The target was a DUF2513 domain-containing protein from Lactobacillaceae, possibly a single domain of the full protein. Its site was largely helical, with a hydrophobic patch bordered by lysines and other polar residues.

Target sequence: MELDYDFVRKTLIECAESEHLQGPTNKEIRNFADENHVSLNELAFTIDKMEEAGFITGKVTYSGEGPYVILIGNLTWDGNQYLNSIRNPFIWKETKQKLIDKGVTASFSVITALATAIAKQKLGL

Starting design, a 73-residue minibinder: SDEEEKKFEVMIDIIIEHGEKFFSFTRDAQEAAIKEEAKKRGMDVSEAEELRDEISDILEEAEALGGDDDDDD

Computed backbone of the complex, before any changes:
Amino acid sequence: MELDYDFVRKTLIECAESEHLQGPTNKEIRNFADENHVSLNELAFTIDKMEEAGFITGKVTYSGEGPYVILIGNLTWDGNQYLNSIRNPFIWKETKQKLIDKGVTASFSVITALATAIAKQKLGL
Amino acid sequence: SDEEEKKFEVMIDIIIEHGEKFFSFTRDAQEAAIKEEAKKRGMDVSEAEELRDEISDILEEAEALGGDDDDDD
């Protein structure tokens, strides 16, 4: 299963906009995934990778061949910093376009570097 | 400007191709990689050292996203 960096960004925004101290509830994040046409397995995979990257405090617990408990939690400091680098929709669109033009997928750190470079060049930040 | 856009595209190519591994290269290898990308775009390679410094600054900022960033507003 391949990681969808668009969905990662949307999920981080969902965490940042939650009024709950513990982030979106399980029901809220499942509804969010349904609205984005993301399967339960893709949601669980995405949350696992975000937790592995240190972006969220959540965890997925598996049972049998599927996710059993999905707890997204809230943003870590690193998660907030990553989101800050790509939250701006113009910067994100331009970042994705550069990756598409080169025909590559990139790590979170490369994406952040691209977004930082684009922000400096295009917006003077 | 057209020259600034060429520098930007060279920087993007280096970031995409190497990422953090750029820091593990020798200074000469870093400059050689930049010069190769610059030649593809018809850019003067005499500025490779300055562009190497800019790339390094951006990669360091991307890696050091703790609470020590510049004020952006």

All structures and effects on binding were computed, not measured.

In the starting model, binder helix 1 laid F8, I12, I15 and I16 across the patch, which included target L99, A113, L114, A117 and I118. Binder E5, E9 and D13 formed salt bridges with target K122, K98 and K102, respectively. Helix 3 of the binder contributed I58 and A62 around target A113, and paired E61 with target K120. Each round applied replacements to the working design, the best one so far, and was judged against it.

In round 1, F8N/E9W/I15F ranked far worse than the starting design. Binder F8 had rested against target A117, I118, Q121 and K122, E9 had paired with target K98, and I15 had met target A113 and L114. The variant could not be placed reliably, so its contacts were unknown. Lost nonpolar surface, a lost charge pair and crowding by larger rings were all possible causes.

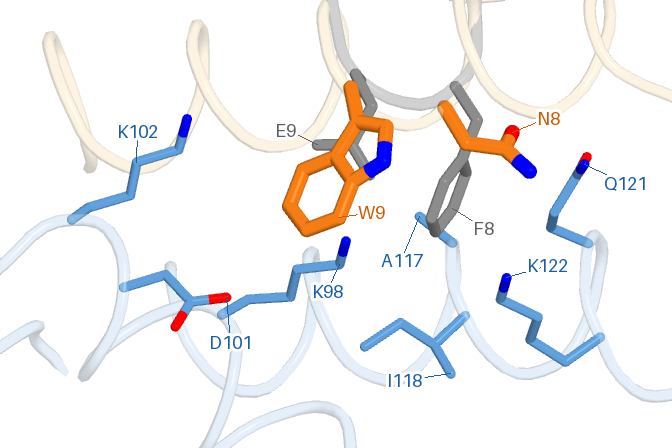
F8N and E9W are overlaid on the earlier pose near target K98, I118 and K122, with old side chains gray, new ones orange and target residues blue. The close-ups each come from a single predicted structure, whose polar contacts are dashed; the description keeps to bonds found in a majority of the models.

Round 2 introduced I12L/L65V/D69A, which left predicted affinity about the same. Binder L12 kept the isoleucine's contacts with target K98 and L114, while V65 added target Y82 to its neighbours Q81 and T112. Binder A69 only grazed target E52 and G54, where the aspartate had made no lasting contact. The aliphatic exchanges apparently preserved the packing without improving it, and they were not kept.

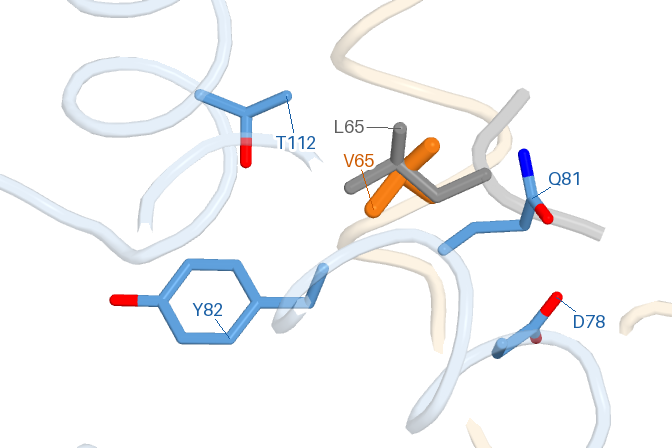
L65V is shown beside target D78, Q81, Y82 and T112, with the old binder overlaid on the new pose.

The E61D/D69N variant of round 3 ranked level with the working design and was set aside. Shortening binder E61 removed its salt bridge to target K120, and position 69 stayed unengaged. Elsewhere, binder F8 gained contact with target K98, and binder M11 with target A117. Either the bridge contributed little or the new packing offset its loss.

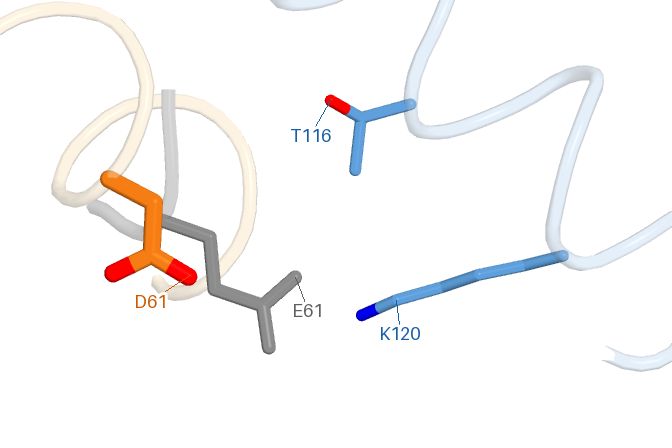
E61D is shown with target T116 and K120.

In round 4, F8L/I16Y gave a poorer predicted binder. Binder I16 had fitted among target L99, K102 and L114, and no dependable arrangement emerged for the variant. Tyrosine may have been too bulky there, or leucine at position 8 may have covered less of the target than the phenyl ring had.

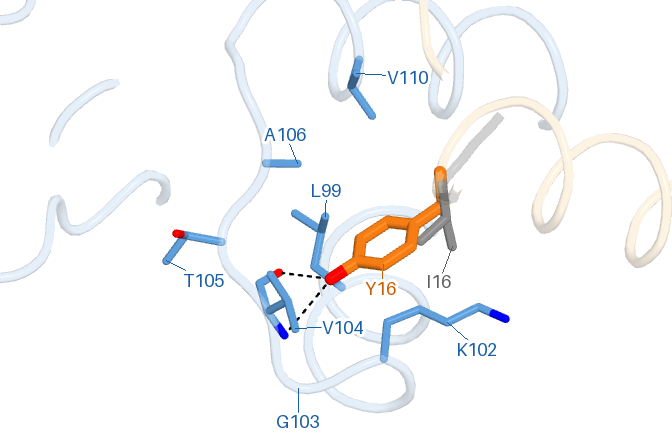
I16Y is shown among target L99, K102, V104 and V110.

Round 5 tested D13Y/I15M/E20Y, which was expected to reduce affinity sharply. Binder D13 had paired with target K102, I15 had lain against target A113 and L114, and E20 had hydrogen-bonded to target S109. The new contacts could not be assigned. Exchanging two acids for large rings may have disrupted the polar rim, while flexible methionine may have fitted less snugly than isoleucine.

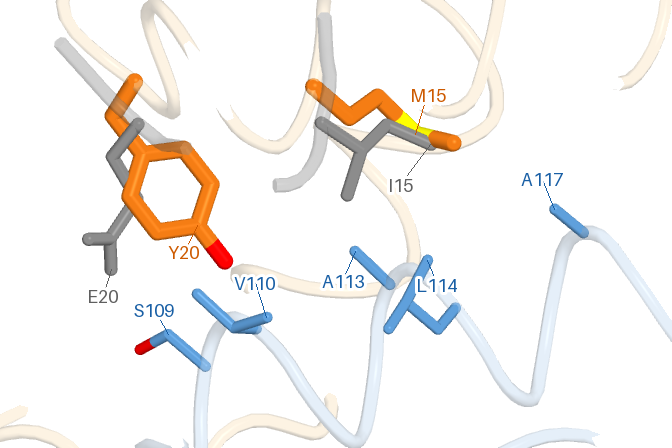
I15M and E20Y are shown with target S109, V110, A113 and L114.

With E5R/F8K, the round 6 design was expected to be a much weaker binder. Its position on the target was uncertain. Both original side chains had contacted target K122, E5 through a salt bridge and F8 through packing. Two positive charges beside that lysine would plausibly be repelled, and lysine was also a poor chemical match for target A117 and I118.

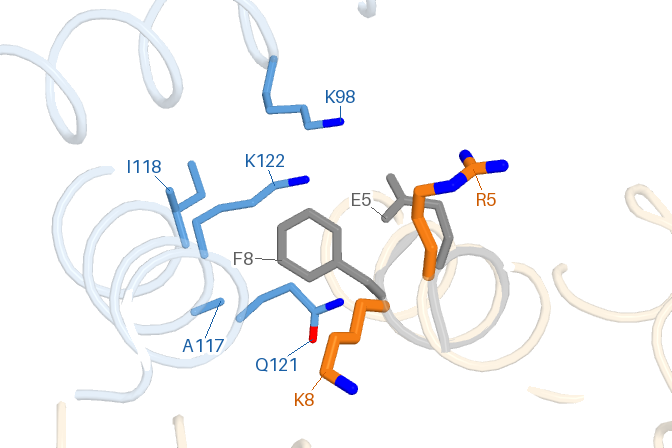
F8K and E5R are overlaid on the earlier pose near target A117, I118, Q121 and K122.

In round 7, E4H/R41W made no appreciable difference to the ranking. Binder H4 hydrogen-bonded to target Q121, which the glutamate had only brushed. Replacing binder R41 removed a positive charge near target K102, although the tryptophan found no stable partner. These seemingly helpful changes coincided with binder F8 losing contact with target A117, and neither was retained.

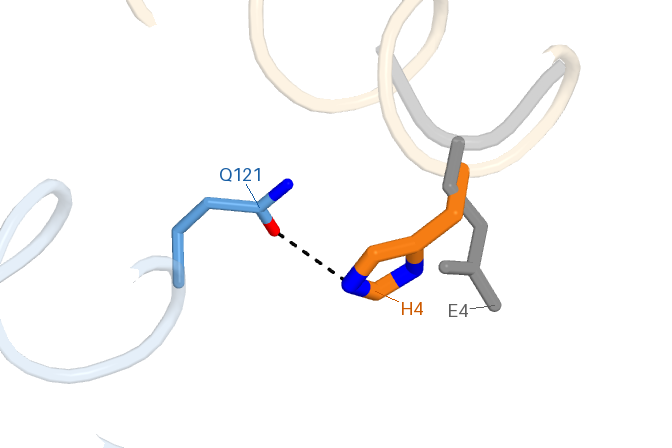
E4H is shown with target Q121.

Round 8 combined F8N/E61R/L65Y and ranked worse. No trustworthy complex was obtained, leaving only the old contacts as a guide. Asparagine again removed the ring at binder position 8, and arginine reversed the charge that had paired with target K120. Tyrosine added bulk where binder L65 had met target Q81 and T112. Any of these could have contributed.

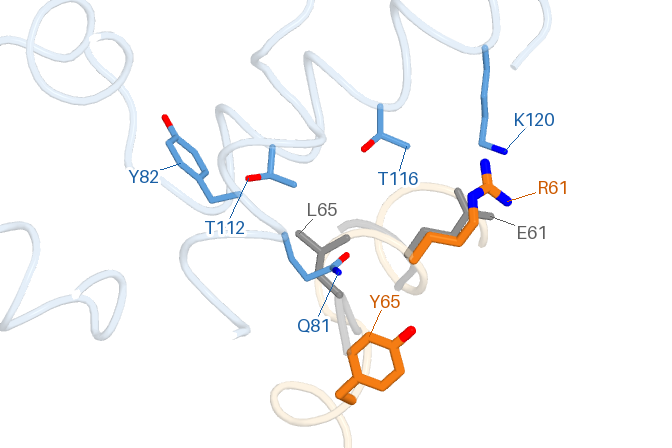
L65Y and E61R are overlaid on the earlier pose near target Q81, Y82, T112 and K120.

The round 9 replacements, E5Y/F8L/L65G, produced a far poorer predicted binder. They removed the acid facing target K122, the ring beside target I118 and the side chain touching target Q81 and T112. The variant's binding geometry was unresolved, but weakening separate parts of the interface together was a plausible explanation.

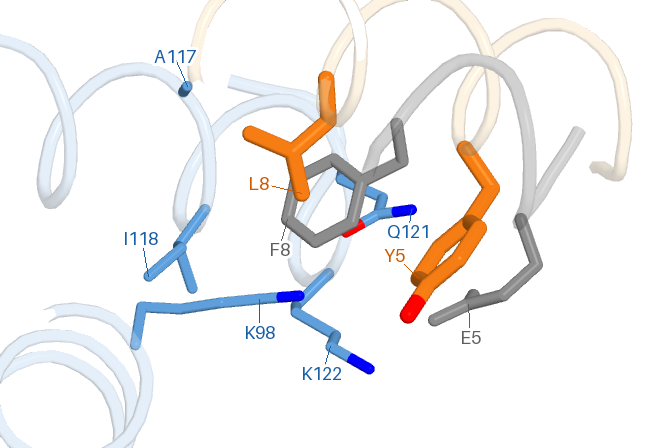
F8L and E5Y are shown with target A117, I118, Q121 and K122.

In round 10, I16E/I58V was expected to reduce affinity greatly. The variant had no well-defined placement. Glutamate put a charge where binder I16 had contacted target L99 and L114, and burying it would probably be costly even with target K102 nearby. Valine also trimmed binder I58, which had spanned target A113, T116, A117 and K120. The starting sequence remained the working design.

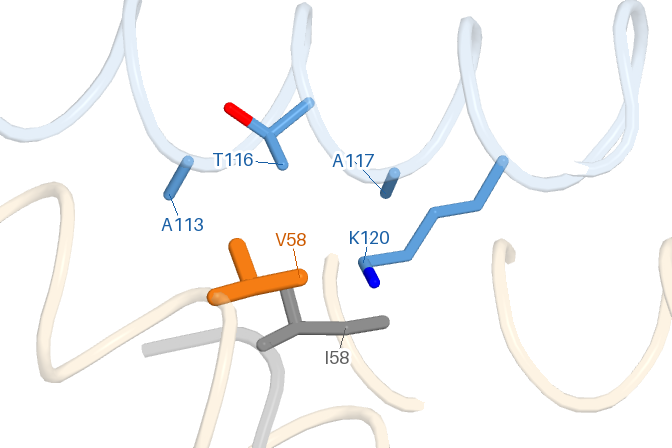
I58V is shown with target A113, T116, A117 and K120.

Round 11 introduced D2P/F8Y, which ranked far better and became the working design. Binder Y8 lay against target K120 and Q121, whereas phenylalanine had contacted A117, I118, Q121 and K122. Binder M11 and I12 picked up target A117 and I118, respectively, so that nonpolar surface stayed covered, and binder E5 gained a hydrogen bond to target Q121. Binder R41 no longer sat close to target K102, and the bridge from binder E61 to target K120 disappeared.

Unlike the earlier replacements at position 8, tyrosine kept an aromatic ring, and its hydroxyl may have suited the polar edge of the patch. Binder position 2 made no persistent contact before or after, but proline can favor the start of a helix. The gain therefore could not be assigned to either replacement alone.

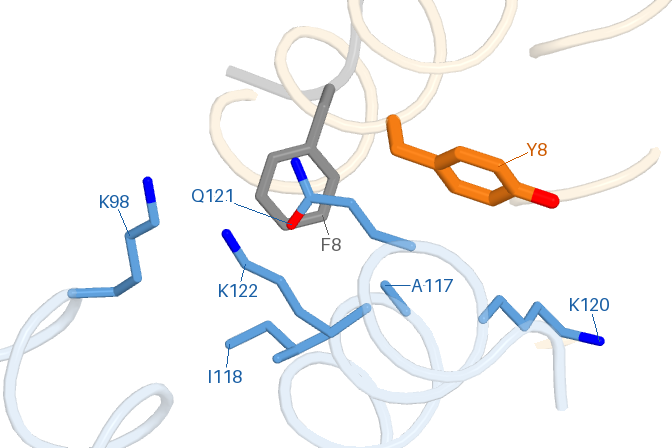
F8Y is shown with target A117, I118, K120, Q121 and K122.

In round 12, I12V/I16L was expected to give a much weaker binder than the new working design. Binder V12 kept target K98 and L114 but touched A117 in place of I118. Binder L16 still contacted target K98, K102, V104 and L114. The hydrogen bond from binder E5 to target Q121 was lost, as were the salt bridges from binder D13 and E17 to target K102. Small changes in side-chain shape may thus have shifted helix 1 enough to disturb its polar contacts.

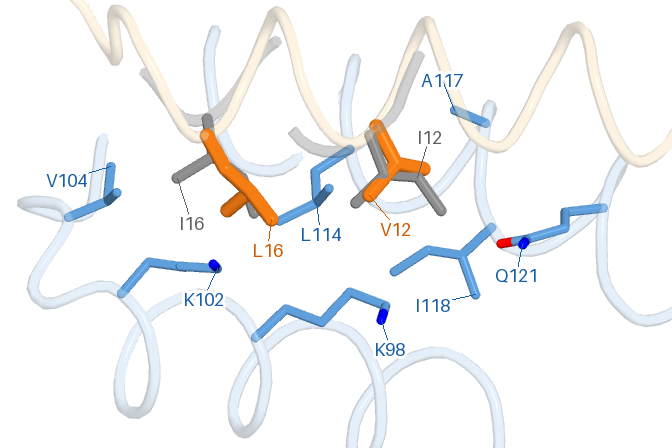
I16L and I12V are shown with target K98, K102, V104, L114 and I118.

The round 13 pair, I12L/D13E, ranked far worse. Binder L12 held target K98 and L114 but lost I118. Binder E13 preserved the bridge to target K102, yet E17 lost its own, and binder E20 and F23 lost packing with target V110 and S109, respectively. I12L had been tolerated in round 2, before position 12 reached target I118. Its cost may therefore have depended on the newer packing or on the accompanying D13E.

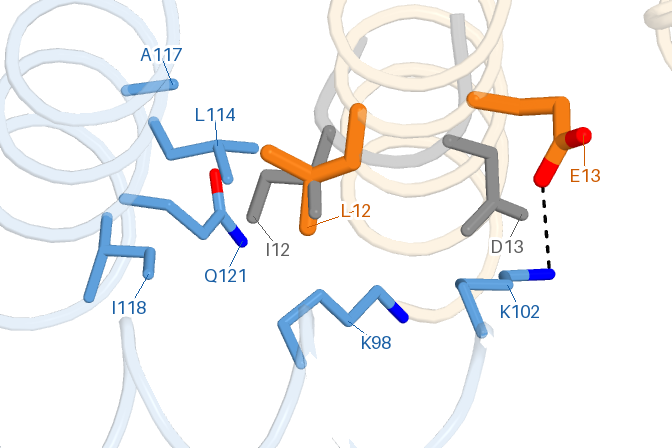
I12L and D13E are shown with target K98, K102, L114 and I118.

Round 14 tested F22L/K39I/D73N, which was expected to enhance affinity, and all three replacements were carried forward. They lay in binder helix 1, helix 2 and the terminal loop, respectively. None of these positions engaged the target consistently before or after, so the contacts did not explain the gain. An indirect effect on the binder's own fold was possible.

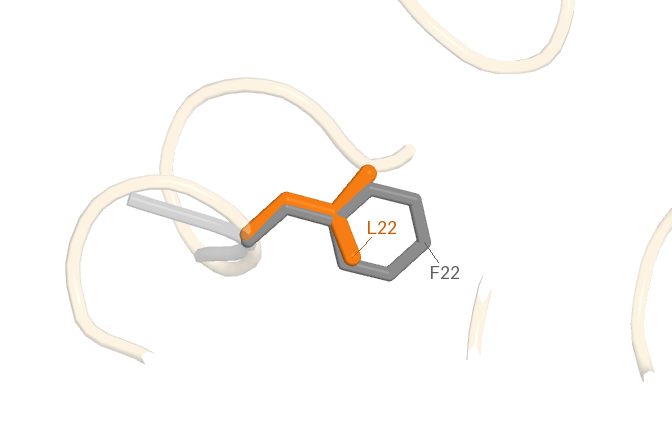
F22L is shown with no target residue close enough to be drawn.

In round 15, D13E/F23L yielded a comparable predicted binder and was not adopted. Binder position 13 lost its salt bridge to target K102, and L23 kept target S109 but not V110, both of which the phenylalanine had reached. Neither lost contact appeared essential in this background. The result also suggested that D13E alone was unlikely to explain round 13.

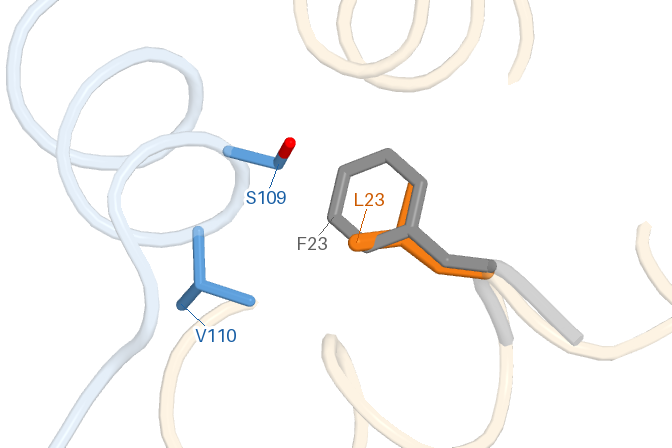
F23L is shown with target S109 and V110.

Round 16 paired F23L/M43Q and ranked about the same, leaving the working design unchanged. Binder L23 made only glancing contact with target S109 and V110, and loop position 43 had no regular target partner with either side chain. Binder E5 gained packing against target Q121. The ring at position 23 again seemed dispensable.

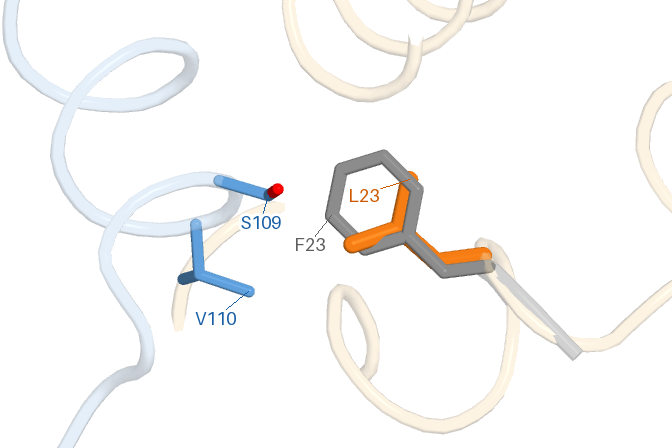
F23L is shown beside target S109 and V110.

The best design overall came from round 14 and carried D2P/F8Y/F22L/K39I/D73N. It ranked far better than the start, and its interface was predicted with confidence.

Final design: SPEEEKKYEVMIDIIIEHGEKLFSFTRDAQEAAIKEEAIKRGMDVSEAEELRDEISDILEEAEALGGDDDDDN

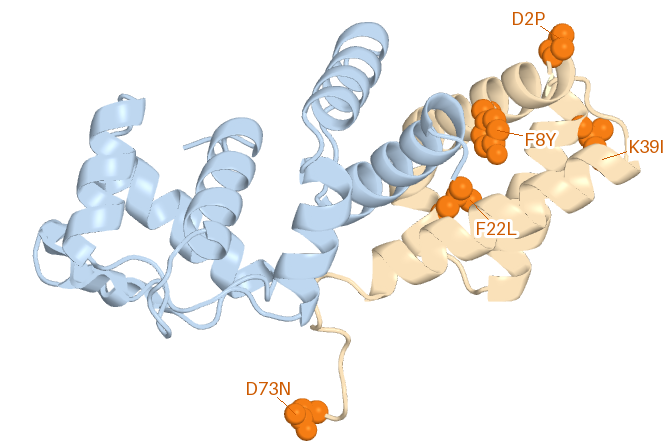
The whole final complex is shown with the target pale blue, the binder pale orange and the side chains that differ from the start as orange spheres.

Overall, the predictions favored a binder with a closely fitted aliphatic face on helix 1. Binder M11, I12, I15 and I16 covered the target patch around L114, with isoleucine the best-supported choice at 12, 15 and 16. An aromatic residue was favored at binder position 8, with tyrosine against target K120 and Q121 in the best design. Nonpolar binder I58, A62 and L65 extended the interface across target T112, A113 and Q81. At the rim, binder acids D13 and E17 paired with target K102, while binder E5 and E20 hydrogen-bonded to target Q121 and S107. The bridges from binder D13 and E61, and the ring of F23, each appeared expendable.

The predictions disfavored variants that removed the ring at binder position 8, put charge or extra bulk into the hydrophobic face, or set positive residues against the target's lysines. Even conservative changes involving binder I12 ranked poorly once it reached target I118. Because every round combined replacements, these preferences remained inferences about the individual positions.